Editing a nanobody against an archaeal CRM domain-containing protein

The target was a CRM domain-containing protein from Archaea.

Target sequence: MSALRKRDTKGSKFCAWCQEMKEIPANIRRMAHDRDFRVTLRIGRSGLSDAMYDELNAQLSSRKVVKIKINKGLTDEREERRQIFEEIAERTGSVLVDARGNVAIYWLK

Starting nanobody, numbered sequentially along the chain: QLQLVESGGGLVQAGGSMRLSCAASRNIRVLRIGWHRQAPGKQRELVAKILLKSIKYADSVKGRFTISRDNTKNTVYLQMNSLKVEDTAVYYCAALDLETNQQYWGQGTQVTVSS

All structures and binding outcomes described here were computed, not measured.

Trial 1 made L51N+E99Y in the starting nanobody, and the pair was predicted to impair binding. In CDR2 a hydrophobic leucine became a polar amide, while in CDR3 an acid became a large aromatic residue. Neither version of the binder could be placed reliably on the target, so no contacts explained the loss, and it could not be assigned to either edit. The starting sequence remained the best design so far.

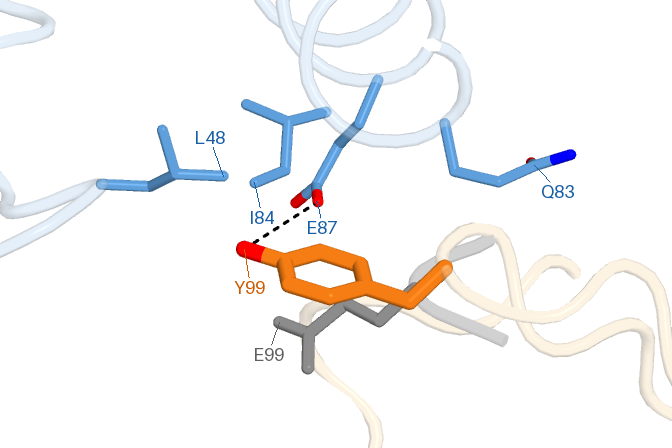
E99Y is shown with the old binder laid onto the new pose, the old side chain in gray, the new one in orange, and target L48, Q83, I84 and E87 in blue. In every panel, a dashed line is a polar contact in that particular model; the discussion ignores those that don't recur across predictions.

In trial 2, the CDR2 edit K49S also weakened predicted binding and was dropped. Serine had neither the reach nor the positive charge of lysine. Losing that charge might have mattered against an acidic patch of the target, but with the binding mode uncertain before and after, this was only a guess.

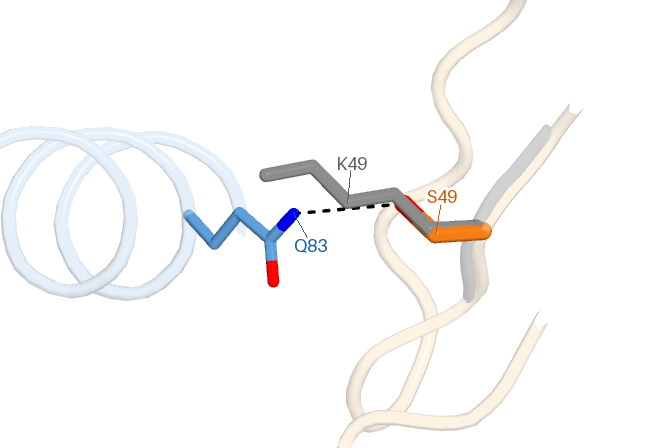
K49S is shown with target Q83, with the old binder superimposed on the new pose.

Trial 3 tried S54G, which left predicted binding essentially unchanged. Glycine removed a small hydroxyl side chain from CDR2 and would be expected to loosen the backbone. The binder still had no dependable position on the target, and serine was retained.

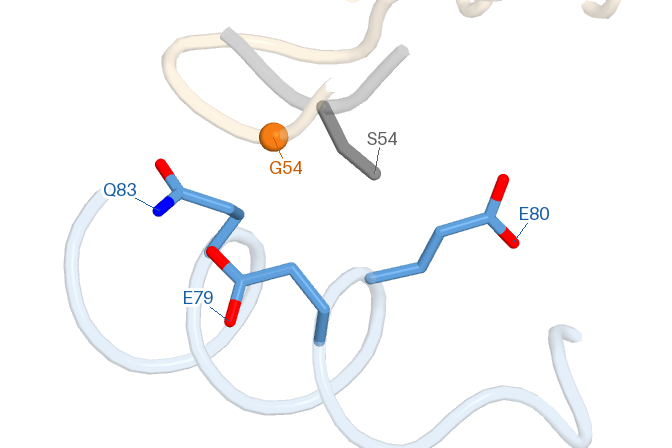
S54G is shown with target E79, E80 and Q83.

With N101E, trial 4 was predicted to impair binding. The edit replaced a neutral amide in CDR3 with a longer, negatively charged side chain. Neither model was certain enough to show whether length or charge was responsible, and the edit was discarded.

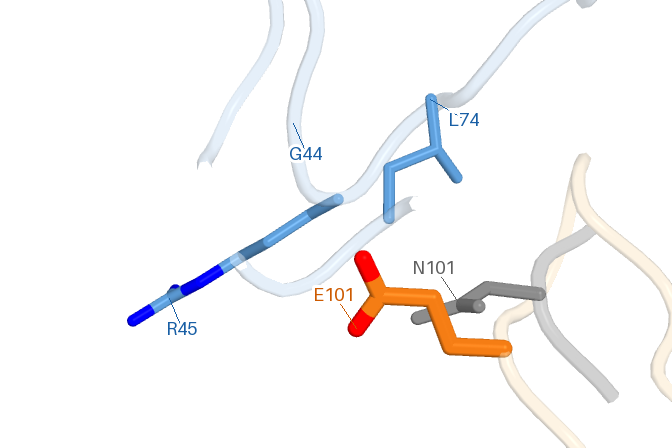
N101E appears alongside target G44, R45 and L74.

Trial 5 introduced L52T, and predicted binding fell. Threonine offered a smaller, more polar surface than leucine at this CDR2 position. That suggested some value in hydrophobic bulk here, although there was no trustworthy interface to confirm it. The binder kept L52.

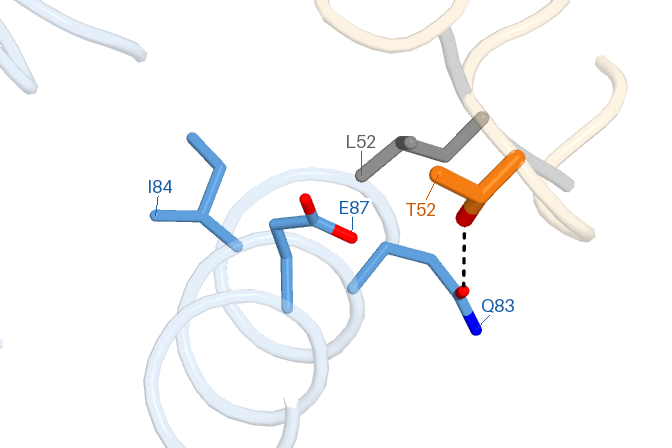
L52T is drawn with target Q83, I84 and E87.

S54T, in trial 6, made no appreciable difference to predicted binding. Threonine preserved the hydroxyl of serine and added a methyl group, and the placement of the binder stayed unresolved. Like glycine, it offered no advantage at this position and was not adopted.

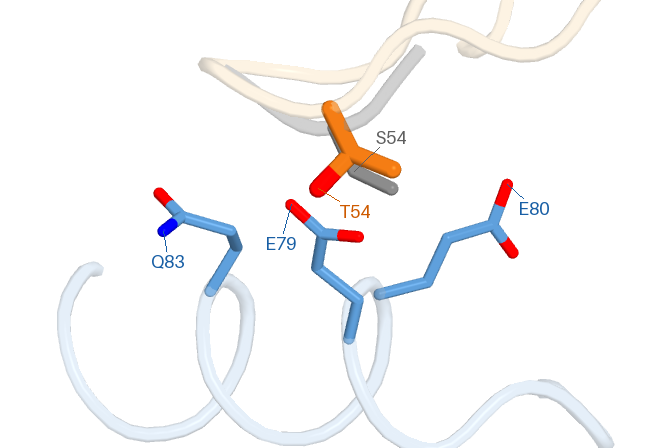
S54T appears with target E79, E80 and Q83.

Trial 7 made K53Y, an edit predicted to impair binding. A flexible, positively charged CDR2 side chain gave way to a neutral aromatic ring. Without a settled binding mode for either design, the cost of losing the charge could not be separated from that of adding the ring. The lysine stayed.

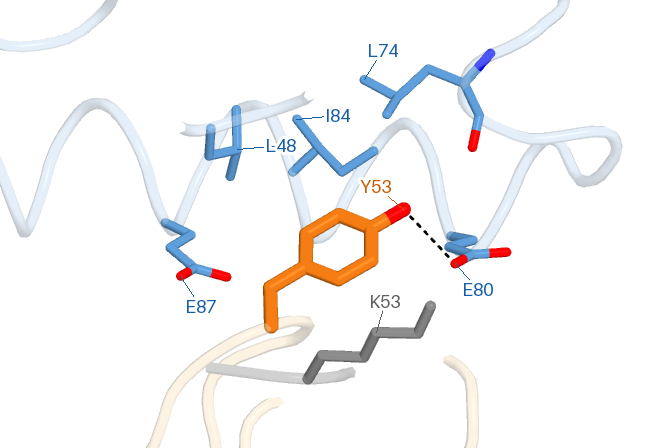
K53Y is shown with target L48, L74, E80, I84 and E87, with the old binder overlaid on the new pose.

Trial 8 combined K49Y+L98W, and the prediction was again for poorer binding. The pair put aromatic residues into CDR2 and CDR3 without producing a credible complex. Both trials that removed binder K49 had fared worse, consistent with a useful role for the lysine, but here the tryptophan could equally have been responsible. The starting nanobody was still the best design so far.

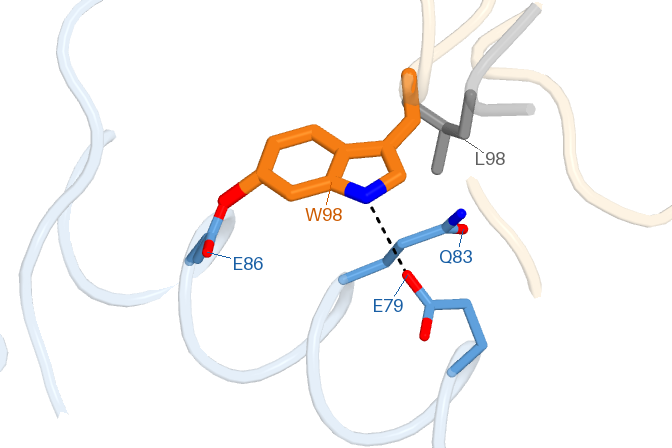
L98W is shown with target E79, Q83 and E86, with the old binder placed onto the new pose.

In trial 9, S54Y was predicted to improve binding greatly. Whereas the serine version had no reliable placement, the tyrosine version settled into a defined complex. Binder Y54 formed a hydrogen bond to target E77, in a loop, and lay against target E79 and E80 in the adjoining helix.

Tyrosine plausibly suited this spot because its ring could cover the aliphatic parts of the glutamates while its hydroxyl could reach a hydrogen bond acceptor. Serine and threonine carried hydroxyls too, but close to the backbone and with little surface to bury, and glycine offered neither feature. The S54Y variant became the best design so far.

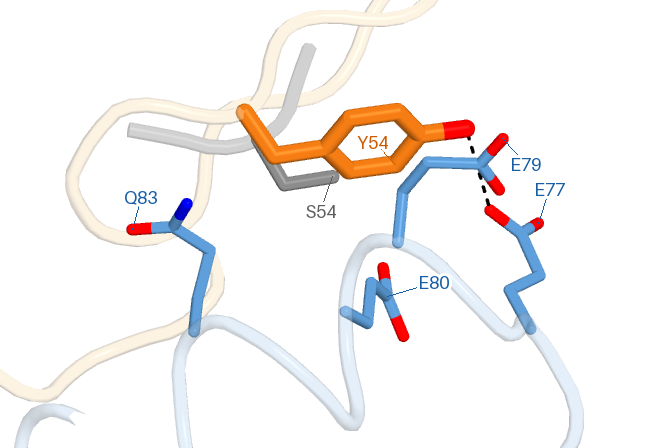
S54Y is drawn with target E77, E79, E80 and Q83.

Trial 10 added R29D+T100N to that design, and predicted binding stayed about level. In CDR1, binder R29 had formed salt bridges with target E87 and E90, whereas the aspartate made no lasting contact. In CDR3, binder position 100 only grazed target R45 and S46, whether it held threonine or asparagine. Next door, binder N101 gained a hydrogen bond to the backbone of target G73.

The salt bridges may have been worth little, as is common for those exposed to water, or the new hydrogen bond may have offset their loss. The paired edits could not distinguish these readings, and neither was carried forward.

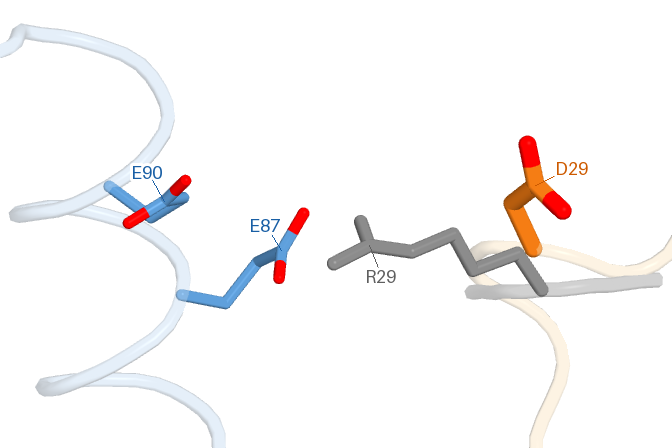
R29D is shown with target E87 and E90.

R32M+L51Y, in trial 11, was predicted to impair binding severely. Beforehand, binder R32 in CDR1 had made a salt bridge with target E80, and binder L51 had rested against target E80 and I84. Afterward the complex no longer had a dependable arrangement.

Methionine could not replace the charge of arginine, and tyrosine may have been too bulky for the space that leucine occupied against the helix. Either change, or both, could have caused the loss. The best design so far kept R32 and L51.

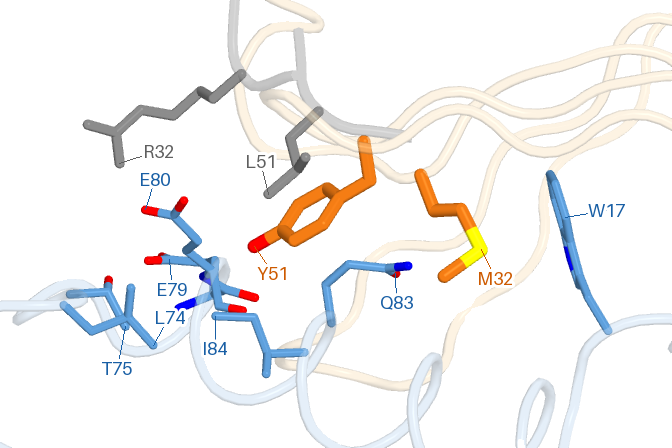
R32M+L51Y appears with target W17, L74, T75, E79, E80, Q83 and I84.

Trial 12 tested Y54Q, and predicted binding dropped sharply. Binder Y54 had supplied a hydrogen bond to target E77 and a broad contact with target E79 and E80. With glutamine there, the position of the whole binder became uncertain again. Glutamine was fairly long and capable of hydrogen bonding, so the result suggested that a polar group alone was insufficient and that the flat, rigid ring mattered. That inference also fitted serine, glycine and threonine, and tyrosine was retained.

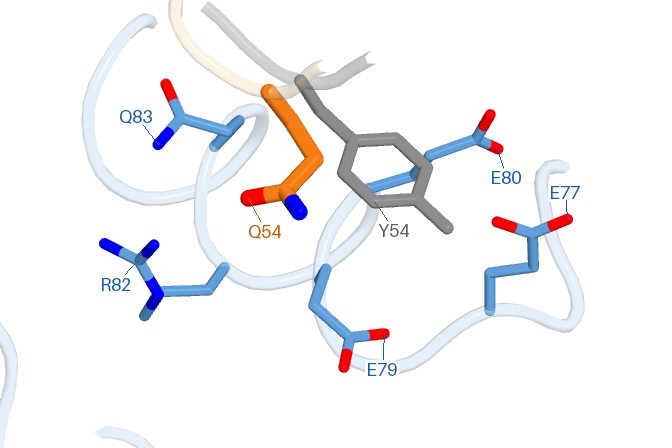
Y54Q is drawn with target E77, E79, E80, R82 and Q83.

The edit in trial 13 was E99S, which was predicted to improve binding. Binder E99 had leaned on target L48 and formed a salt bridge with target R91. The serine merely brushed the target loop of S46, G47, L48 and S49.

The contacts alone did not explain the gain, since a seemingly favorable interaction had disappeared. Perhaps the smaller, neutral residue fitted more easily beside the loop, or avoided the cost of partly burying a carboxylate. E99S joined S54Y in the best design so far.

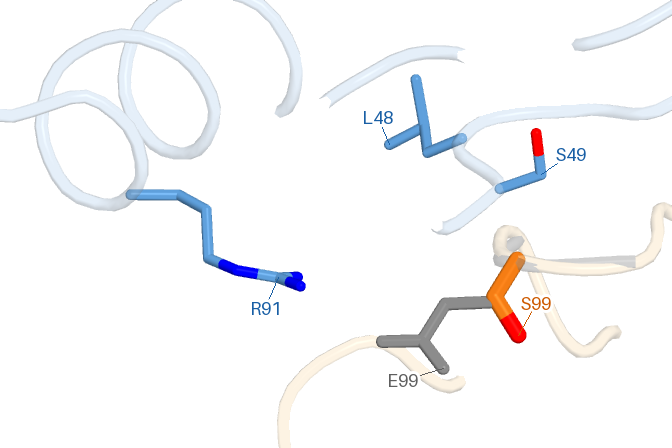
E99S is shown with target L48, S49 and R91.

Trial 14 made L96R+L98M in CDR3 and brought a large improvement in predicted binding. Binder L96 had made only glancing contact with target L74, and the arginine found no consistent partner on the target. Binder L98 had shared a backbone-to-backbone hydrogen bond with target L48 and nestled against target L48, L74 and I84. Methionine preserved the hydrogen bond and the packing with target L74 and I84, though not the packing with L48.

These modest shifts did not account for so large a gain. The flexible, unbranched methionine may have fitted the hydrophobic patch better, and arginine may have added long-range attraction to an acidic surface. Because neither edit was tried alone, neither could take the credit. Both were carried forward.

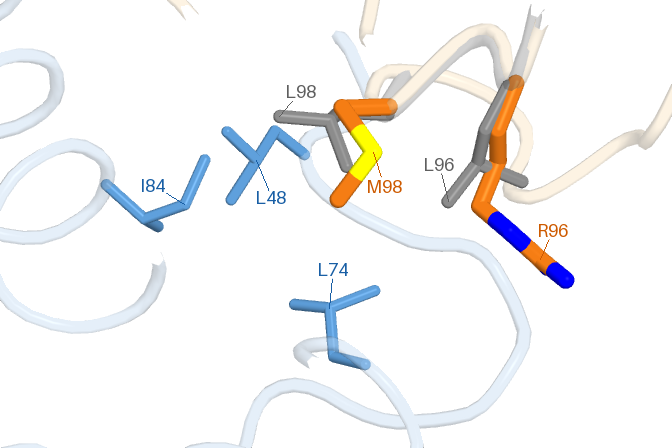
L96R+L98M appears with target L48, L74 and I84.

In trial 15, L51G was predicted to impair binding substantially. The leucine had sat against target E80 and I84, while glycine only skimmed target Q83. The effects spread beyond the edited position: binder V30 lost its packing against target E87, and binder R32 and K49 both lost salt bridges with target D76. New hydrogen bonds, from the backbone of binder L52 to target Q83 and from binder N101 to the backbone of target G73, did not compensate.

Leucine therefore seemed both to cover a hydrophobic spot on the helix and to help position its neighbors. The earlier losses with asparagine and tyrosine at this position fitted that view, although each had come with a second edit. The glycine was rejected.

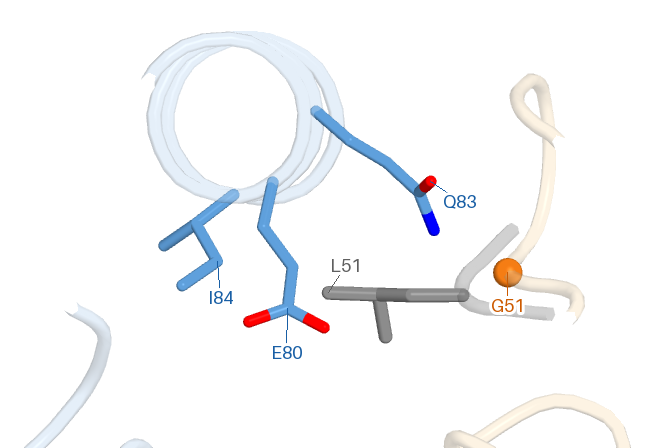
L51G is drawn with target E80, Q83 and I84.

Trial 16 tried K53N, with no clear effect on predicted binding. Both lysine and asparagine at this binder position hydrogen bonded to target Q83 through the backbone, which probably explained why the side chain could be exchanged. That tolerance was not necessarily general, since tyrosine here had fared worse in the starting design. The edit was not kept.

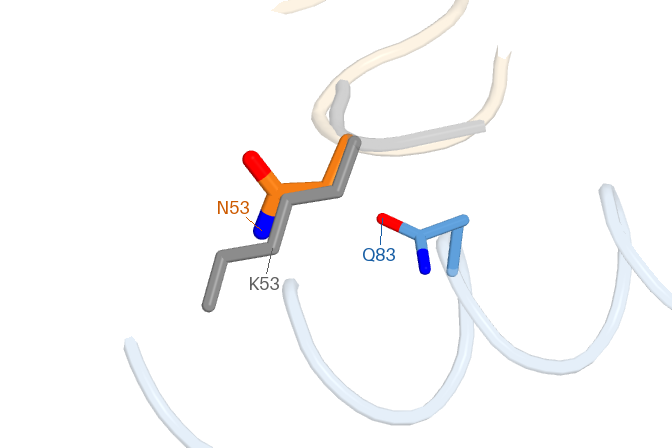
K53N is shown with target Q83.

The best design overall was the one from trial 14, carrying S54Y+L96R+L98M+E99S. It was predicted to bind far better than the starting nanobody, and its interface was modelled with confidence.

Final sequence: QLQLVESGGGLVQAGGSMRLSCAASRNIRVLRIGWHRQAPGKQRELVAKILLKYIKYADSVKGRFTISRDNTKNTVYLQMNSLKVEDTAVYYCAARDMSTNQQYWGQGTQVTVSS

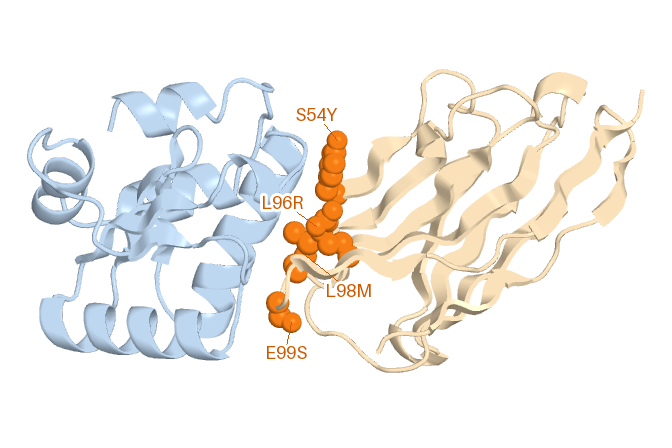
The whole final complex is shown with the target in pale blue, the binder in pale orange, and the side chains that differ from the start as orange spheres.

Against this target, the predictions favored a binder that lay along the helix bearing E79, E80, Q83, I84 and E87 and reached into the nearby loops. The clearest preference was for tyrosine at binder position 54, which in the final model hydrogen bonded to target E77 and lay across E77, E79, E80 and Q83. Leucine was favored at binder position 51, against target E80 and I84, and at position 52, against target Q83 and E87.

Around this core, the models favored positive side chains facing the target's acids. Binder R32 paired with target D76 and E80, binder K49 with target D76, E77 and E80, and binder K56 with target E77, although of these binder residues only K49 was edited alone. Salt bridges were not all equally useful: binder R29, close to the like charge of target R91, was replaced in a paired edit without evident cost, and giving up the bridge from binder E99 improved predicted binding.

In CDR3, the predictions favored arginine at 96 together with methionine at 98, the latter covering target L74 and I84 while its backbone bonded to target L48. They also favored a small, neutral serine at 99 and asparagine at 101, which ended up against target L74 and hydrogen bonded to the backbone of target R45. The changes they disfavored in the binder were small or nonaromatic polar residues at 54, shrinking the leucines at 51 or 52, losing the lysine at 49, replacing R32 and L51 together, tyrosine at 53, and glutamate at 99 or 101.